Shaping a minibinder against creatinine amidohydrolase

The target, creatinine amidohydrolase: MTGNDELRLTRRTWPEARALFGPDLVAIVPVGSTEPHGPHLPLDVDVTIADAQAMRAAELLVEQGVSAIVLPPVNYGVTFFTDGFEGRVTLRPGTLWAVLEDLVDSLSEQGVRRVVLCNAHLEPGHIKVLRGIAKDYAEPRAEKAVVVFPDNTRRRWAGTLGAEFQSGDCHAGQYETSIVLAADPGGVRAEAQKSLPSVQVDLVEKMQAGAQSFREVGAVDAYCGDPAAATAAEGRELIDALAEMVCVTVRERWPDLFERAAESNR

The starting binder, 82 residues long: RRERYEELMSQLEAAAASGNLRRDLFFIADDVMSDAQKEFYDFLDQFFFDDDDDDDDDDDDDDDERFVEFLADFAERFFLDD

A model of the two together, with the target as the first chain:
Amino acid sequence: MTGNDELRLTRRTWPEARALFGPDLVAIVPVGSTEPHGPHLPLDVDVTIADAQAMRAAELLVEQGVSAIVLPPVNYGVTFFTDGFEGRVTLRPGTLWAVLEDLVDSLSEQGVRRVVLCNAHLEPGHIKVLRGIAKDYAEPRAEKAVVVFPDNTRRRWAGTLGAEFQSGDCHAGQYETSIVLAADPGGVRAEAQKSLPSVQVDLVEKMQAGAQSFREVGAVDAYCGDPAAATAAEGRELIDALAEMVCVTVRERWPDLFERAAESNR
Amino acid sequence: RRERYEELMSQLEAAAASGNLRRDLFFIADDVMSDAQKEFYDFLDQFFFDDDDDDDDDDDDDDDERFVEFLADFAERFFLDD
Repeated sequence: MTGNDELRLTRRTWPEARALFGPDLVAIVPVGSTEPHGPHLPLDVDVTIADAQAMRAAELLVEQGVSAIVLPPVNYGVTFFTDGFEGRVTLRPGTLWAVLEDLVDSLSEQGVRRVVLCNAHLEPGHIKVLRGIAKDYAEPRAEKAVVVFPDNTRRRWAGTLGAEFQSGDCHAGQYETSIVLAADPGGVRAEAQKSLPSVQVDLVEKMQAGAQSFREVGAVDAYCGDPAAATAAEGRELIDALAEMVCVTVRERWPDLFERAAESNR
Repeated sequence: RRERYEELMSQLEAAAASGNLRRDLFFIADDVMSDAQKEFYDFLDQFFFDDDDDDDDDDDDDDDERFVEFLADFAERFFLDD
């Protein structure tokens, strides 16, 4: 717990935050949801994954001499597709936009100029809001941070996350279950996880044909993919891949930050 | 109801003139969602799914124009044709 407290904004006092905040800081906002993820995973999987990804990315940035801090996660997202499964808590798209806008603008007012949206929830409407924020905040403006959104659904990054993820039949499957086994193993209902069959519903194809919920596509237990095949070892590899995506995005957008860090390490 | 349709169309016109079109469209979608509930959910999710394009840096005015057209078409269908 205390080992990585330095990377968490909420573990800092306000004078420590004042000393940290400035144009060279990379502030990482984990973005998740509260969403059914099969009978084997808790409702906060997207929060767990977003936070694990963000924390690992912050570690890697600091190791390279880049100042980074992780904000408390956004625990609610836009989640219409799990309609019909208890525990779902959705925001409207404009509500999510307003939350993110307020977070970014609050940081901007205190001198933060570089924000990363580190998301784990893959519903199209949720992604569209994040992309929209990043587009509106793409260019430097006086008194406003620039926002980047490393988007693991893009082909460049999806190819690094395994076959199940690339197939699209990955909700609470091997991909997500592996990450949770690595990041929060106590949350996994092990007996359920090991006994669940592989479920392939061709989710992307069915959504293209107009399906609007997991029930409609035949994912009657709020998952698809192969959770029984998940391992913590794969989860650690996936967290590293997701963190690498974040670090590459930061480097490509702000290469000068890494040049200055290299000079300071003399 | 026609009054709601006219309010929505007025919001879309104001958004187009505002300089904050993309932002305002998400808030307008929230207002439509409040009025239309289940039926709007179905169309909104489909629109966002169909509008997902991994072709380079697709942040041009075409995306916002498609969003405007989607909201206007839905409003005409839901509030006028009922």

The site combines a helical face of the target, including W97, P124 and K128, with loops carrying F80, R92 and Q212. The binder's second helix lies along the stretch from R92 to E101, and its third runs past F80, P124 and M207. Below, residues numbered 80 or above belong to the target, and lower numbers to the binder.

All structures are models, and the effects on binding are predicted from them, not measured. Each mutant is compared with the parent, the best design so far.

What comes of D to K at position 42 with D to L at position 52? The mutant ranks higher and becomes the parent. K42 touches the target's Q212 just as the aspartate did. L52 trades a salt bridge with R131 for packing against P124, I127, K128 and R131. Leucine suits proline, isoleucine and the greasy stems of basic side chains, so it is the likelier contributor, though neither mutation is tested alone.

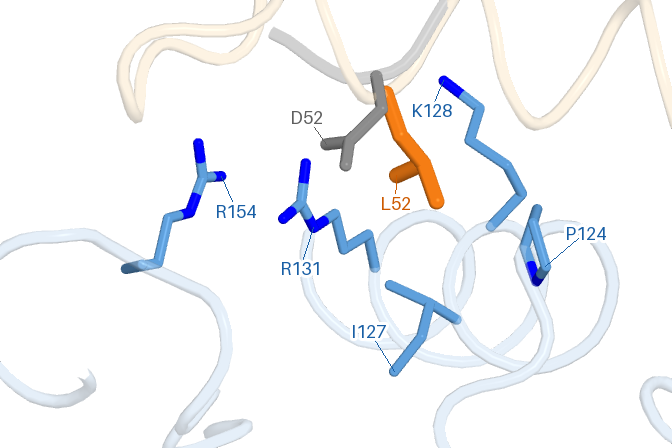
D to L at position 52 beside the target's P124, I127, K128 and R131, with the old side chain gray, the new one orange and target residues blue. The close-ups each come from a single predicted structure, whose polar contacts are dashed; a bond that most other predictions lack is treated as absent in the text.

How about F to A at position 26, F to L at 27 and D to S at 30? Predicted binding is far weaker, and the model cannot place the binder reliably. In the parent, both phenylalanines rest against the target's W97, while D30 bonds to R92, G94 and T95. Shrinking all three probably strips this helix of its footing.

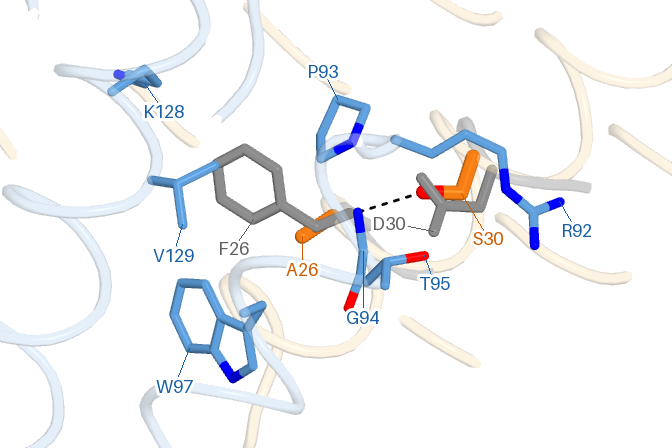
F to A at position 26 and D to S at 30, near the target's R92, T95, W97 and K128.

What do R to K at position 23 and F to Y at 49 do? They are expected to reduce affinity. K23 keeps the salt bridge with the target's E101. Y49 touches V204 in place of M207, and hydrogen bonds shift or vanish at binder positions 46 and 30. The added hydroxyl may fit poorly, but either mutation could be responsible.

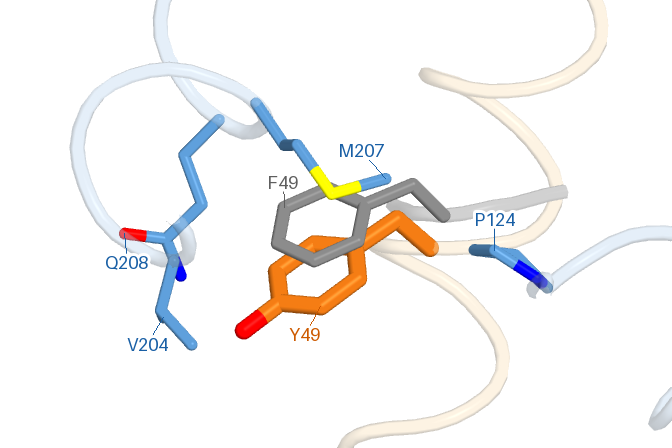
F to Y at position 49, among the target's P124, V204, M207 and Q208.

Does anything change with D to R at position 45 and D to E at 57? The rank stays about level, so the parent stands. R45 removes a negative charge near the target's E123 and hydrogen-bonds to the backbone of Q212, while position 57 only grazes R154 either way. The contacts look more favorable and do not explain the flat result.

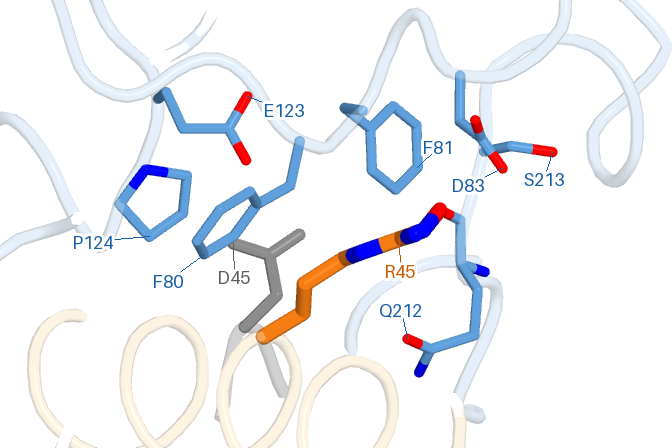
D to R at position 45, with the target's F80, E123 and Q212.

And F to D at position 48, again with D to E at 57? Computed binding drops sharply, and no dependable pose emerges. E57 was also in the previous, neutral mutant, so suspicion falls on D48. It puts a small charged group where a ring covered the target's P124, G125 and K128.

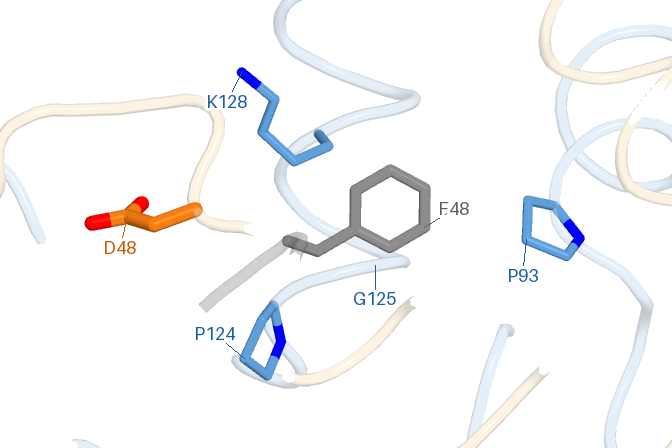
F to D at position 48, laid onto the parent's pose by the target's P93, P124, G125 and K128.

What follows from D to Q at both positions 45 and 53? Computed binding goes up, and both mutations carry forward. Q45 stays against the target's F80, sheds the charge near E123 and hydrogen-bonds to the backbone and side chain of Q212. Q53 just brushes Q208. Charge relief alone seems an incomplete explanation, since arginine offered that too.

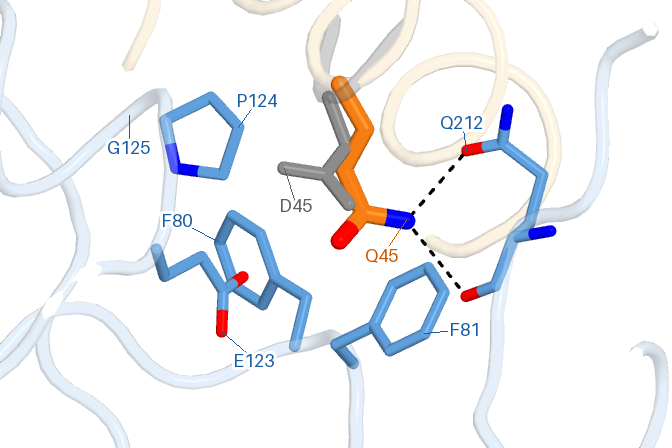
D to Q at position 45, beside the target's F80, E123 and Q212.

How do F to L at position 27, K to L at 42 and D to P at 63 fare? The mutant ranks worse. L27 reaches only the target's G94, losing W97 and A98. The backbone hydrogen bond from position 42 to Q212 disappears, as does the salt bridge from 63 to K135. Any of these losses could matter.

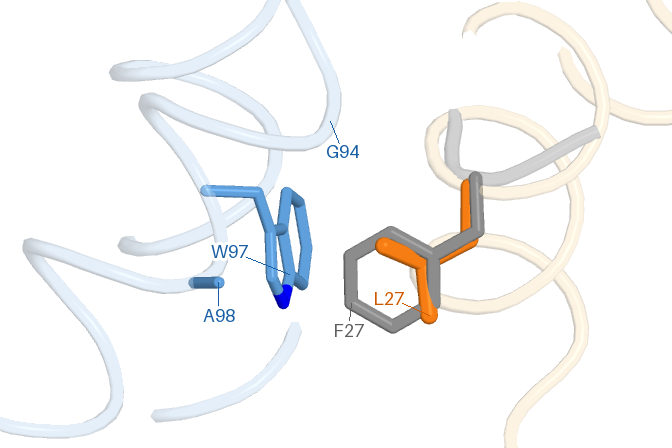
F to L at position 27, facing the target's G94, W97 and A98.

What about Y to H at position 41, F to Y at 48 and F to N at 49? Predicted binding is weaker. H41 and Y48 keep their predecessors' partners, but N49 gives up packing on the target's P124 and Q208 for a hydrogen bond to the M207 backbone. The binder's D30 also loses its salt bridge with R92. New polar contacts apparently fail to repay these losses.

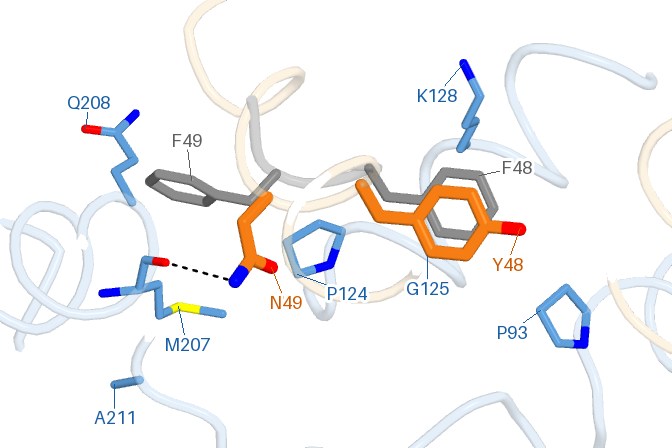
F to Y at position 48 and F to N at 49, near the target's P124, K128, M207 and Q208.

Where do R to N at position 23, D to Y at 30 and Q to W at 53 lead? The mutant ranks far lower, with no trustworthy placement on the target. Asparagine cannot reproduce the salt bridge to E101, and tyrosine may be too bulky where D30 nestles against R92, G94 and T95. Without a pose, these remain guesses.

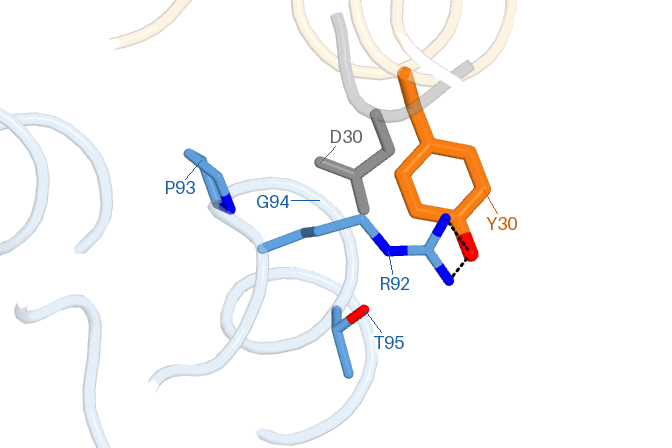
D to Y at position 30, by the target's R92, P93, G94 and T95.

What is the effect of D to S at position 30 with Q to L at 53? This pair is expected to reduce affinity. S30 retains a hydrogen bond to the target's G94 backbone but loses those to T95 and the salt bridge with R92. L53 settles against Q208. Serine is plausibly too short to serve the whole polar patch.

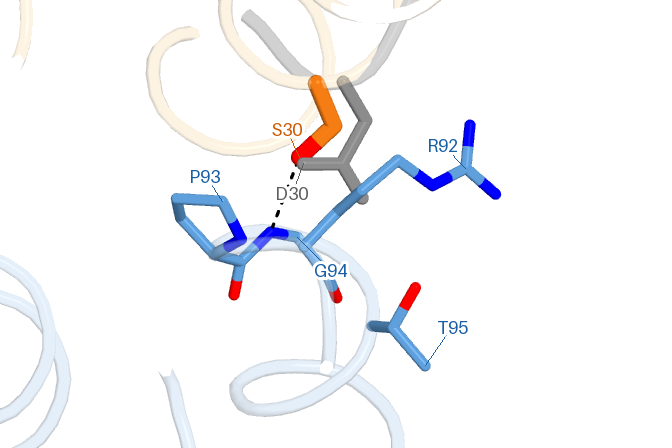
D to S at position 30, next to the target's R92, G94 and T95.

How does F to Y at position 26 pair with D to N at 30? Predicted binding is about unchanged, and the parent stays. Y26 still lies on the target's P93, W97 and V129, and exchanges packing on K128 for a hydrogen bond to its backbone. N30 forfeits the R92 salt bridge yet keeps hydrogen bonds to R92, G94 and T95, suggesting that shape may matter more here than charge.

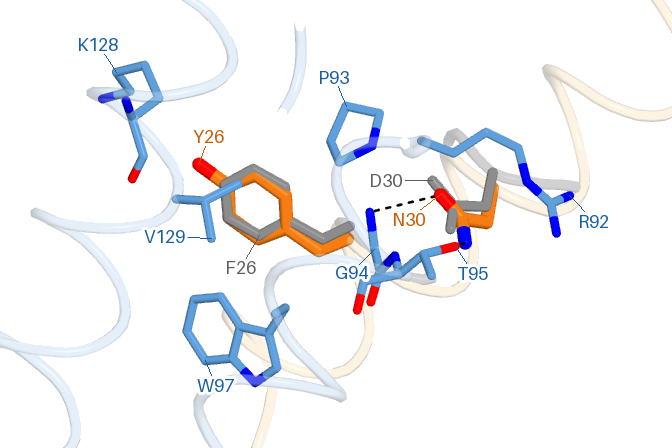
F to Y at position 26 and D to N at 30, with the target's R92, T95, W97 and K128.

What happens with Q to Y at position 45 and D to S at 55? The mutant ranks much like the parent and is set aside. Y45 spreads onto the target's F81, P124 and M207 but drops the hydrogen bonds to Q212, while S55 loses a salt bridge with R131. Gains and losses may cancel.

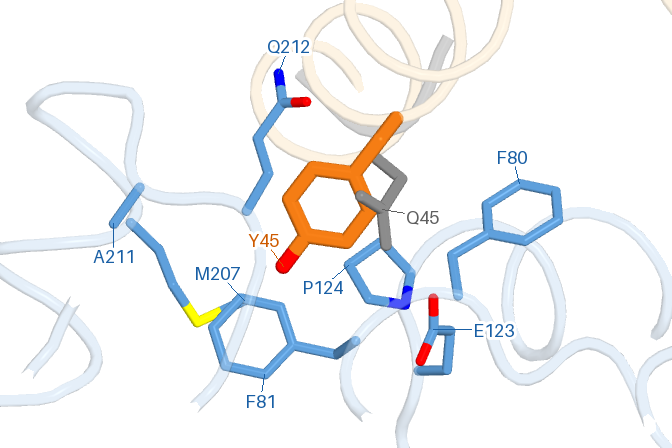
Q to Y at position 45, among the target's F80, F81, P124, M207 and Q212.

What if F to Y at position 26 and D to N at 30 are joined by Y to R at 41? The mutant ranks better, and all three enter the parent. Y26 and N30 repeat their earlier contacts, and that pair was neutral, which points to R41 in this setting. Like the tyrosine, it leans on the target's F80, but it also brings a positive charge near R88, so these contacts leave the gain unexplained.

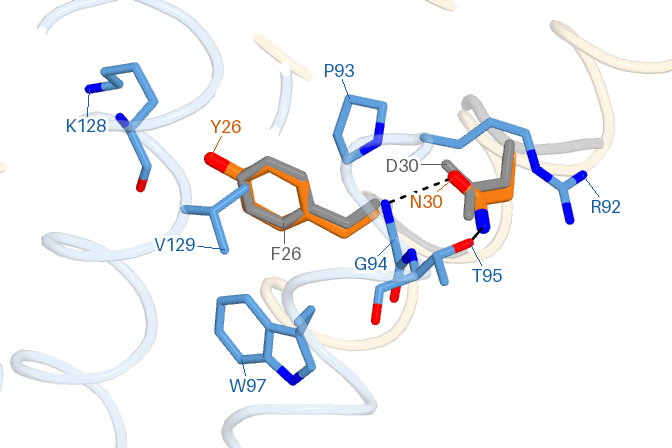
F to Y at position 26 and D to N at 30, against the target's R92, G94, W97 and K128.

What do Q to P at position 37 and D to E at 51 bring? Predicted binding is stronger, making this the new parent. Position 37 has no lasting target contact before or after, and E51 packs against the target's K128 without the former salt bridge. The contacts offer no clear reason, though proline might steady the binder's third helix.

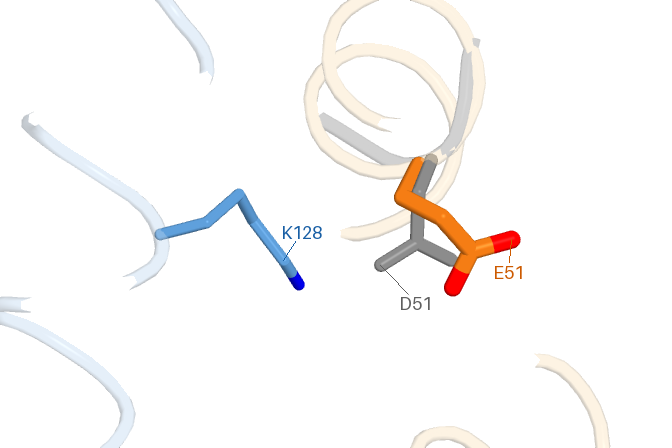
D to E at position 51, beside the target's K128.

How does the binder take F to M at position 48 and D to E at 50? Computed binding hardly moves, and neither is kept. M48 loses the target's P93 but still covers P124, G125 and K128, so a flexible hydrophobic chain seems able to replace the ring. Position 50 stays clear of the target.

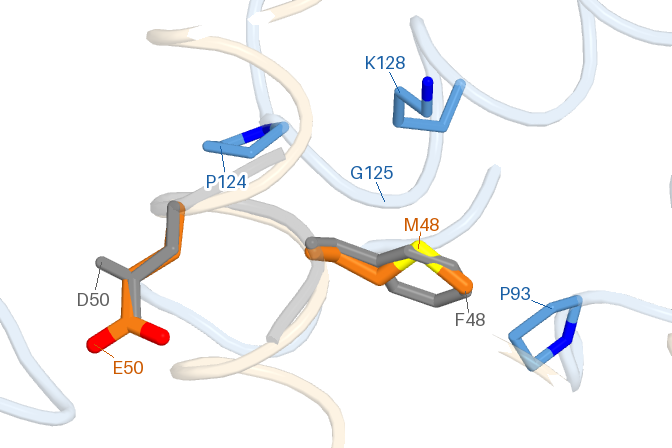
F to M at position 48 and D to E at 50, with the target's P93, P124, G125 and K128.

And Q to L at position 46, F to M at 48 and D to E at 63? The mutant ranks about even with the parent, which is retained. L46 loses the hydrogen bond to the target's M207 backbone, M48 packs as in the previous mutant, and E63 preserves salt bridges with K128 and K135. The binder's D55 gains contacts with R154 and R155, perhaps offsetting the loss.

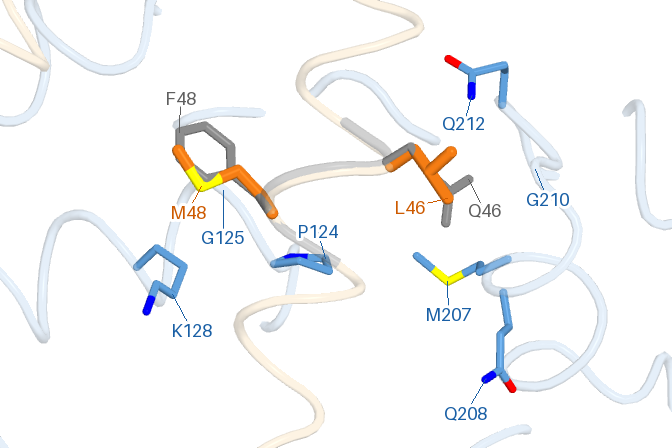
Q to L at position 46 and F to M at 48, near the target's P124, K128, M207 and Q208.

The best design overall ranks far higher than the start and has a confidently modelled interface. It carries Y26, N30, P37, R41, K42, Q45, E51, L52 and Q53: RRERYEELMSQLEAAAASGNLRRDLYFIANDVMSDAPKEFRKFLQQFFFDELQDDDDDDDDDDDERFVEFLADFAERFFLDD

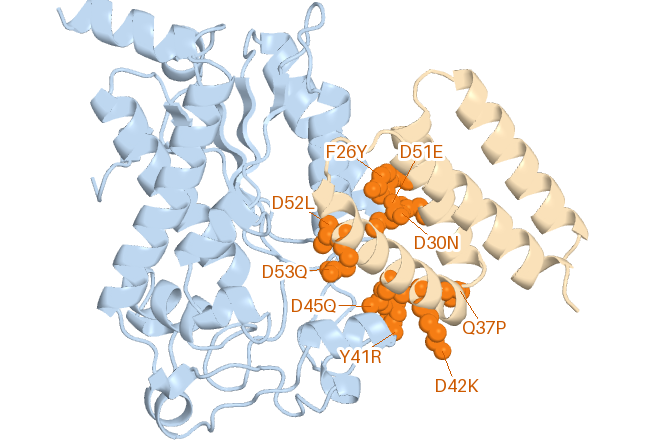
The whole final complex, target pale blue and binder pale orange, with side chains that differ from the start as orange spheres.

So what does this target want from a binder? The predictions favor aromatic rings at binder positions 26 and 27 against the target's W97, and aspartate or asparagine at 30 to hydrogen-bond with R92, G94 and T95. Around P124 they favor hydrophobic cover from phenylalanine or methionine at 48, phenylalanine at 49 and leucine at 52. Glutamine suits position 45, beside Q212. Arginine suits 41, where it rests on F80 and, in the final model, forms a salt bridge with D83.

Complementary charges complete the modelled interface: the binder's R22 and R23 meet D136 and E101, and its acidic residues at 55 and 63 meet K128, R131 and K135. Although the mutations came in groups, the predictions argue against shrinking the rings at 26 and 27, serine or tyrosine at 30, a negative charge at 48 and added polarity at 49.